# A nanobody against YchJ, substitution by substitution

The target is the UPF0225 protein YchJ from Nitrosophilus labii, or possibly one domain of it, and the binder is a nanobody. All structures and binding effects described here are computed, not measured.

Target sequence: MAPDALTLMKSRYCAYATGKVHYIIKTTHPDNSDYTEDTKRWKEDIALFCKNTDFLKLTVLQFIDGKEEAYVTFSAILSSGELKEKSRFLKKDGKWLYVDGEFN

Starting design: EVQLVESGGGLVQPGGSLRLSCAASGVTGSFLAMGWFRQAPGKGREFVATHRIEGFRYRTNYADSVKGRFTISRDNAGNSVYLQMNSLRAEDTAVYYCLFSRGSFDDDSSEYRYWGQGTQVTVSS

Residues are numbered sequentially along each chain, without an antibody numbering scheme.

The starting design sits with all three CDR loops on the target. In CDR2, F56 nestles among the target's Y13, Y16, F49, F55, F74, A76, L78 and L83, a hydrophobic pocket of helix, strand and loop residues. Nearby, the binder's I53 and Y58 rest on target F49, its E54 lies against target F103, and its R57 and R59 pair with target D34. CDR1 and CDR3 make backbone hydrogen bonds to the target's S80 and E82, respectively.

## F31V+R57S

F31 in CDR1 only grazes target S80, while R57 in CDR2 lies against target D34 in a salt bridge. This candidate is predicted to bind much more loosely than the starting design, and it has no reliable pose. Serine cannot replace arginine's reach or charge, a plausible cost, though F31V may also contribute.

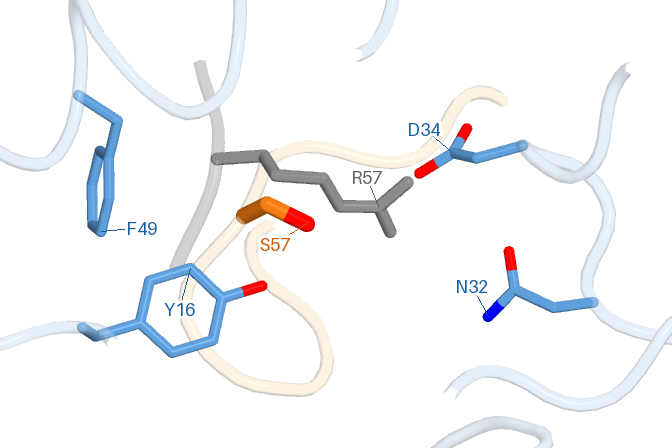
R57S near target Y16, N32, D34 and F49, with the old side chain gray, the new one orange and target residues blue. Dashes in these pictures mark polar contacts in a single prediction; the text counts only contacts that most of the models share.

## L32I+R52P

L32 in CDR1 touches target L83 and forms a backbone hydrogen bond with target S80; R52 in CDR2 has no lasting target contact. The variant is a far weaker binder in the model, with no settled position. Proline's ring and isoleucine's early branch both restrict the backbone, so either could distort its loop.

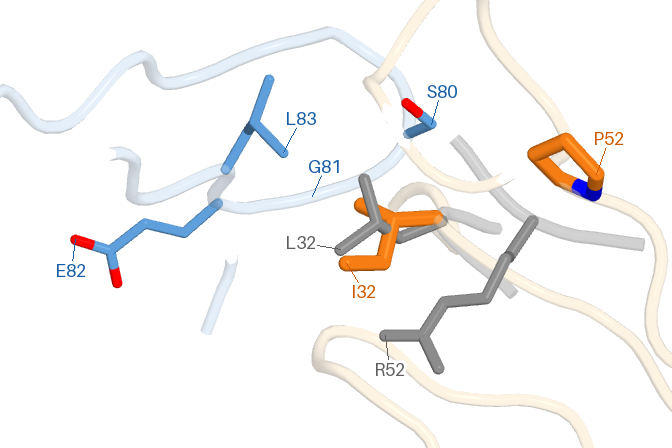
L32I+R52P laid onto the earlier design's pose, by target S80, G81, E82 and L83.

## L32R+R57I

These substitutions replace the leucine beside target L83 and the arginine paired with target D34. With both applied, predicted binding is sharply reduced, and the placement is uncertain. The chemistry looks mismatched at both sites: a charge arrives beside a hydrophobic residue, and a hydrocarbon beside an acid.

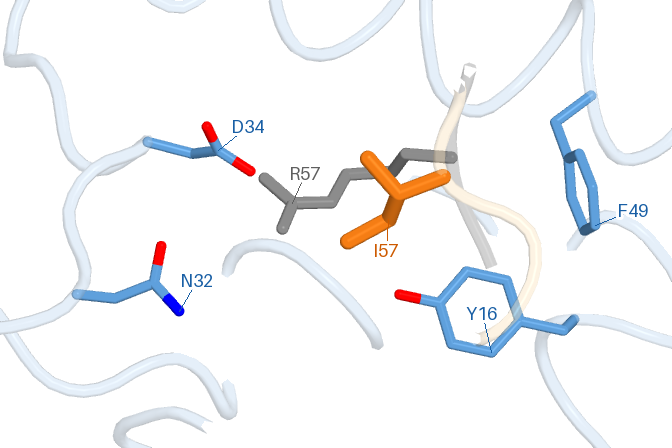
R57I laid onto the earlier design's pose, near target Y16, D34 and F49.

## S30A+Y58L

S30 in CDR1 brushes target S79 and S80. Y58 in CDR2 rests on target L48 and F49 and hydrogen-bonds to target N52. Modelled with the target, this candidate appears much weaker and finds no dependable pose. Leucine stays hydrophobic but lacks the ring and hydroxyl, probably a greater loss than the trimming of S30.

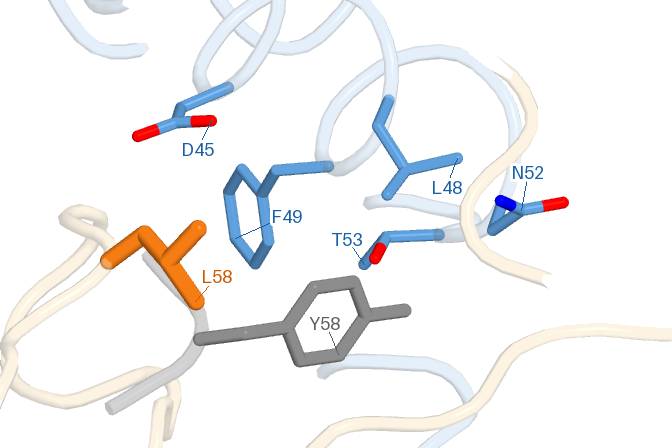
Y58L beside target L48, F49 and N52.

## L32Y+Y58H

The binder's L32 adjoins target S80 and L83, and its Y58 spans target L48, F49 and N52. The variant is predicted to bind far more loosely, without a well-defined complex. Histidine is shorter and more polar than tyrosine and may cover this helical patch poorly, although L32Y could share the cost.

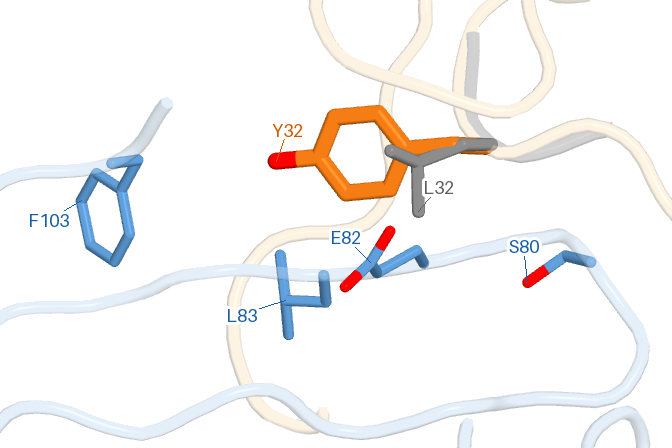
L32Y laid onto the earlier design's pose, near target S80, E82, L83 and F103.

## L32Y+G103I

L32Y now accompanies a substitution at G103 in CDR3, which only skims target E82. The computed result is a weaker binder than the best design so far. Y32 keeps the backbone bond to target S80 but not leucine's contact with target L83. I103 gains no steady partner, and binder R102 loses its backbone bond to target E82, perhaps because the branched newcomer shifts the loop.

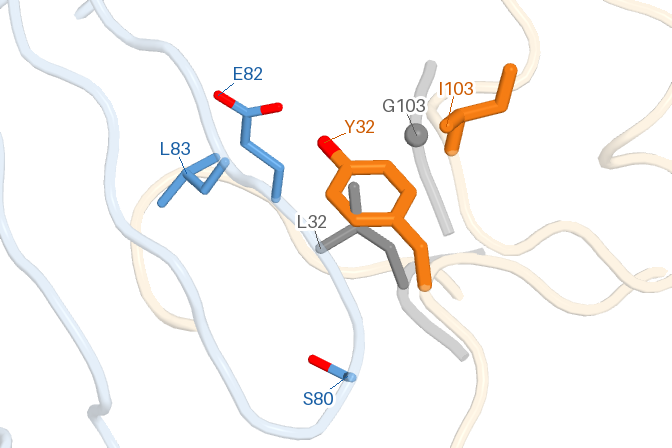
L32Y+G103I near target S80, E82 and L83.

## Y58F+R59S

In CDR2, Y58 donates or accepts a hydrogen bond with target N52 while touching L48 and F49, and R59 forms a salt bridge with target D34. With this pair applied, predicted binding is reduced. F58 retains only the F49 contact, and S59 makes no lasting one. The ring may suffice to hold a pose, with the lost polar interactions likely accounting for the decline.

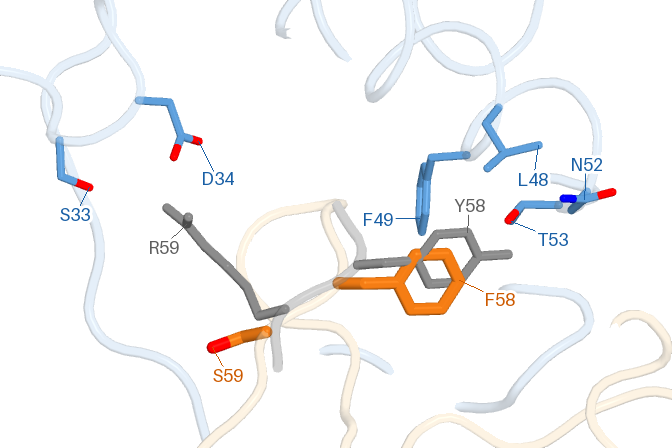
Y58F+R59S near target D34, L48, F49 and N52.

## G55F+F56Y

In CDR2, G55 lightly touches target Y16, L83, E85 and F103, and F56 fills the hydrophobic pocket. The modelled variant appears far weaker and cannot be placed reliably. A ring at binder position 55 may crowd the rim, while tyrosine would carry a hydroxyl into largely nonpolar surroundings. Either could explain the result.

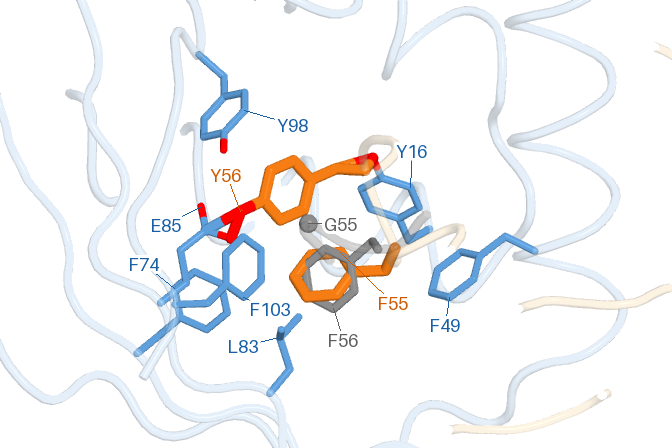
G55F+F56Y among target Y16, F49, F74, L83 and F103.

## S30G+G103P

The binder's S30 sits at the edge of target S79 and S80, and its G103 at the edge of target E82. This candidate is predicted to bind much more tightly and becomes the best design so far, so both substitutions carry forward.

P103 takes over the backbone hydrogen bond to target E82 from binder R102. G30 itself still makes only slight contact, but neighbouring G29 gains a backbone bond to target S80, and binder L32 now lies against target S80 and G81. Glycine may let CDR1 bend closer while proline steadies CDR3, though their shares cannot be separated.

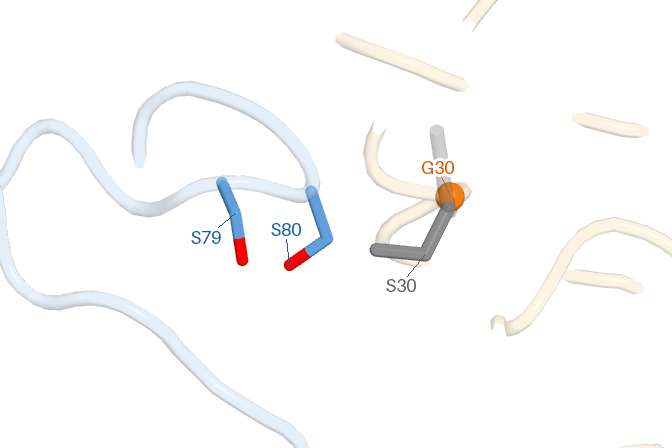
S30G beside target S79 and S80.

## I53Q+G55Y

In CDR2, I53 rests on target F49, and G55 skirts the pocket rim. The variant is computed to be a far weaker binder than the best design so far, with no trustworthy pose. Glutamine puts a polar amide against an aromatic ring, and tyrosine, like phenylalanine before it, may be too large for the glycine's place.

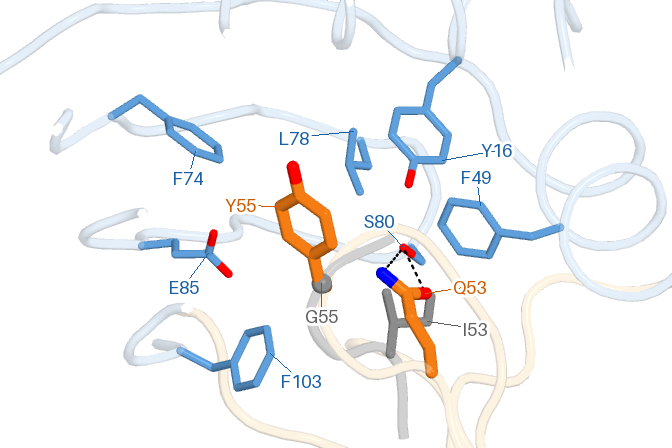
I53Q+G55Y near target Y16, F49, E85 and F103.

## F31L+Y58E

The binder's F31 has only marginal contact with target S80, whereas its Y58 engages target L48, F49 and N52. With these substitutions, predicted binding falls steeply and no clear pose emerges. A carboxylate probably suits the hydrophobic L48 and F49 poorly; the effect of F31L alone is unknown.

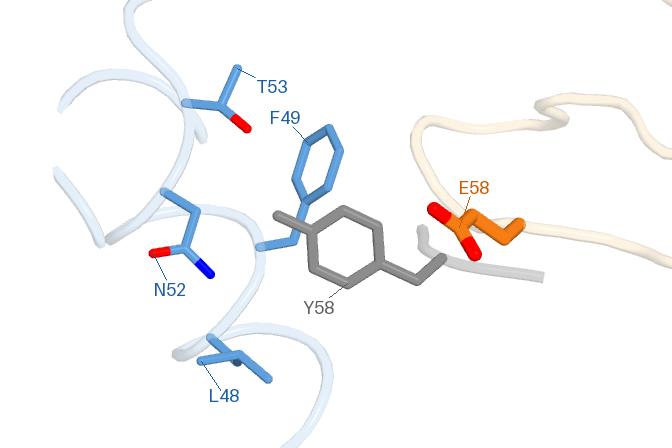
Y58E beside target L48, F49 and N52.

## L32F+R102K

The binder's L32 lies against target S80 and G81, with a backbone bond to S80. Its R102, in CDR3, touches S80 and hydrogen-bonds to the backbone of target S79. The modelled variant appears stronger and becomes the new best design so far, with both substitutions retained.

F32 keeps the backbone bond and covers target G81 and L83, while K102 preserves arginine's contacts. Binder R52 gains a hydrogen bond to the backbone of target N104, and binder R57 loses a salt bridge to target D45. A flat, nonpolar ring may suit the exposed strand at G81 and L83, but lysine could also contribute.

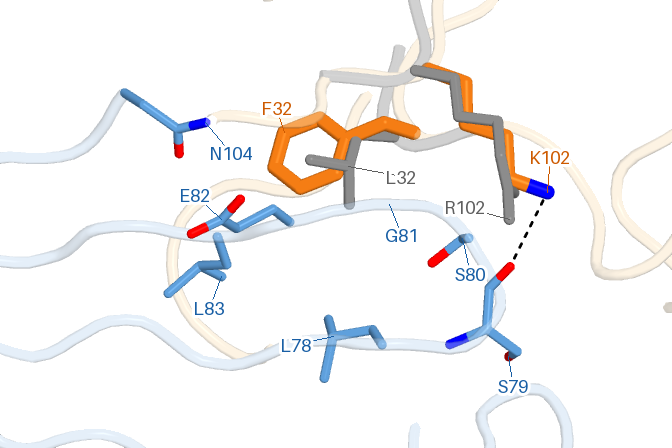
L32F+R102K along target S79, S80, G81 and L83.

## G30H+K102H

The binder's G30 skims target S79 and S80, and its K102 bonds to the S79 backbone and touches S80. This candidate is predicted to bind far more loosely. Neither histidine makes steady contact. Binder G29 and F32 lose their backbone bonds to target S80, and binder R52 its bond to target N104. Added bulk at 30 and shorter reach at 102 may both loosen the hold on this target loop.

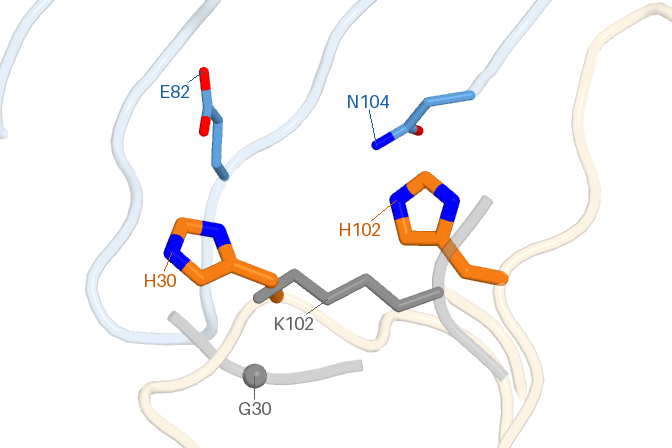
G30H+K102H near target E82 and N104, with the old binder laid onto the new pose.

## G30S+K102R

These substitutions restore the starting residues at two binder positions facing target S79 and S80. The variant is a much weaker binder by prediction. S30 presses against S80, R102 has no steady partner, and the bonds from binder G29, F32 and R52 again disappear. Arginine served well earlier alongside G30, so suspicion falls on the serine, though no candidate isolates it.

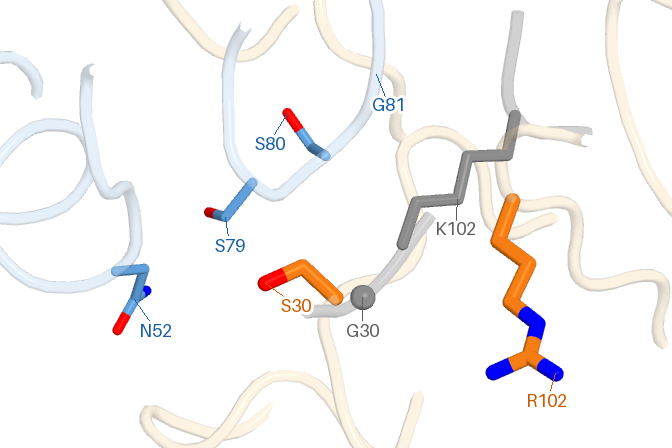
G30S+K102R near target S79, S80 and G81.

## G30V+R59P

The binder's G30 lies close to target S79 and S80, while its R59 now only brushes target S33. With both replaced, expected binding is greatly reduced and the pose is unresolved. Valine may prevent a bend that glycine allows in CDR1, and proline may disturb the backbone of CDR2.

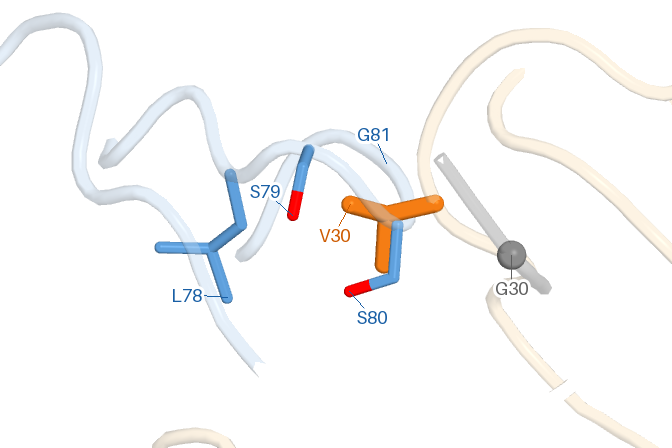
G30V laid onto the earlier design's pose, near target L78, S79, S80 and G81.

## G29R+G30L

In CDR1, G29 makes a backbone bond to target S80, and G30 grazes target S79 and S80. The modelled variant appears far weaker. R29 forms a salt bridge with target D54 and L30 touches target N52 and T53, but binder F32 loses its hold on target S80, G81 and L83. CDR1 seems displaced, and its new contacts apparently do not repay the loss.

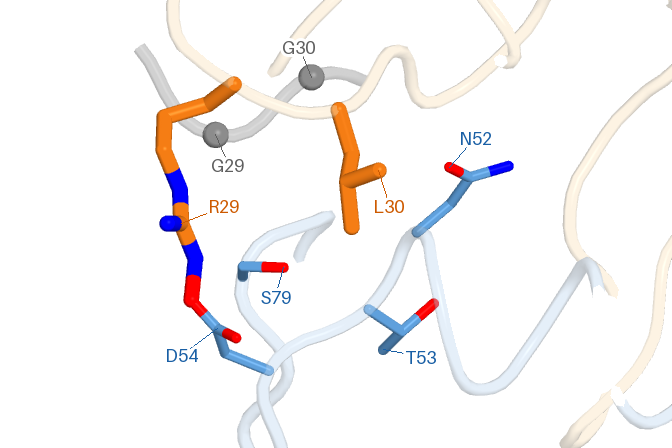
G29R+G30L near target N52, T53, D54 and S79.

## R52A+G55P

In CDR2, R52 bonds to the backbone of target N104, and G55 lightly touches target F49, L83, E85 and F103. This candidate is predicted to bind much more loosely and has no convincing pose. Alanine cannot supply arginine's side-chain hydrogen bond, and proline may bend the loop away from the shape that seats binder F56.

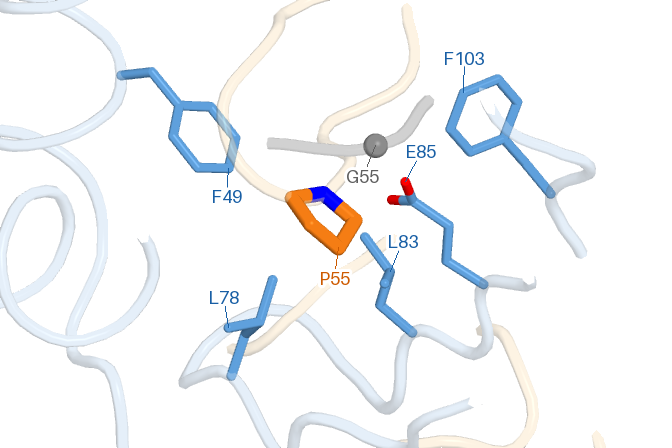
G55P laid onto the earlier design's pose, near target F49, L83, E85 and F103.

## F32R+K102N

The binder's F32 bonds to target S80 and covers G81 and L83, while its K102 reaches the backbone of target S79. The variant is computed to be a far weaker binder. R32 only grazes target S80, E82 and N104, and N102 has no steady contact. Binder G29, R52 and P103 lose their hydrogen bonds, while framework N76 meets target N52. The nanobody seems to shift, plausibly because arginine suits the nonpolar patch poorly and asparagine is too short.

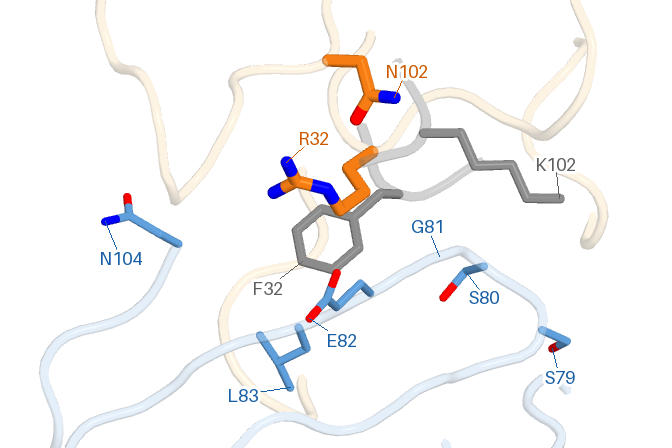
F32R+K102N near target S79, S80, E82, L83 and N104.

## The resulting design and the target's preferences

The best design overall carries S30G+L32F+R102K+G103P. It is predicted to bind much more strongly than the starting design, with a confidently modelled interface.

Final design: EVQLVESGGGLVQPGGSLRLSCAASGVTGGFFAMGWFRQAPGKGREFVATHRIEGFRYRTNYADSVKGRFTISRDNAGNSVYLQMNSLRAEDTAVYYCLFSKPSFDDDSSEYRYWGQGTQVTVSS

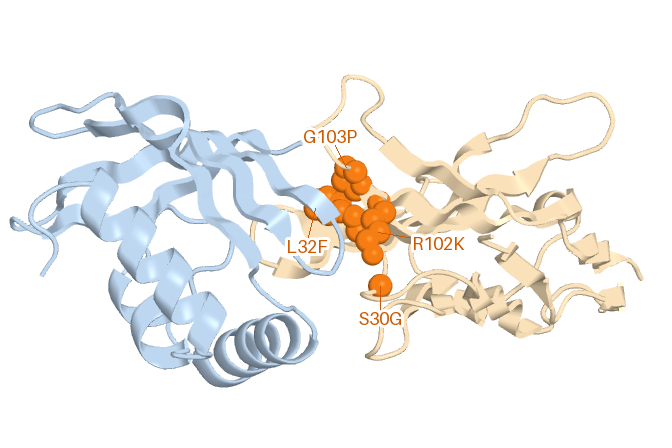
The whole final complex, with the target pale blue, the binder pale orange and side chains that differ from the start as orange spheres.

Because every substitution comes paired with another, preferences at single positions remain inferences. The predictions favor keeping the CDR2 core: F56 in the hydrophobic pocket, glycine at 55, nonpolar I53 on target F49, and Y58 with its ring on target L48 and F49 and its hydroxyl available to N52. Long, positively charged side chains suit binder 57, facing target D34, and binder 52, reaching the backbone of target N104.

Along the target's S79 to L83 stretch, the predictions favor close backbone pairing. In the binder, that goes with glycines at 29 and 30, phenylalanine at 32, lysine at 102 (arginine makes the same contacts in an earlier design) and proline at 103. Binder F105 adds a hydrogen bond to target E82 and rests on E82, K84 and N104. Binder D106 lies near the like charge of E82, a possible strain that remains untested.

The predictions disfavor side chains in place of the glycines at binder 29, 30 and 55, a charge at 32, shorter residues at 102, replacement of Y58, and proline at 52, 55 or 59.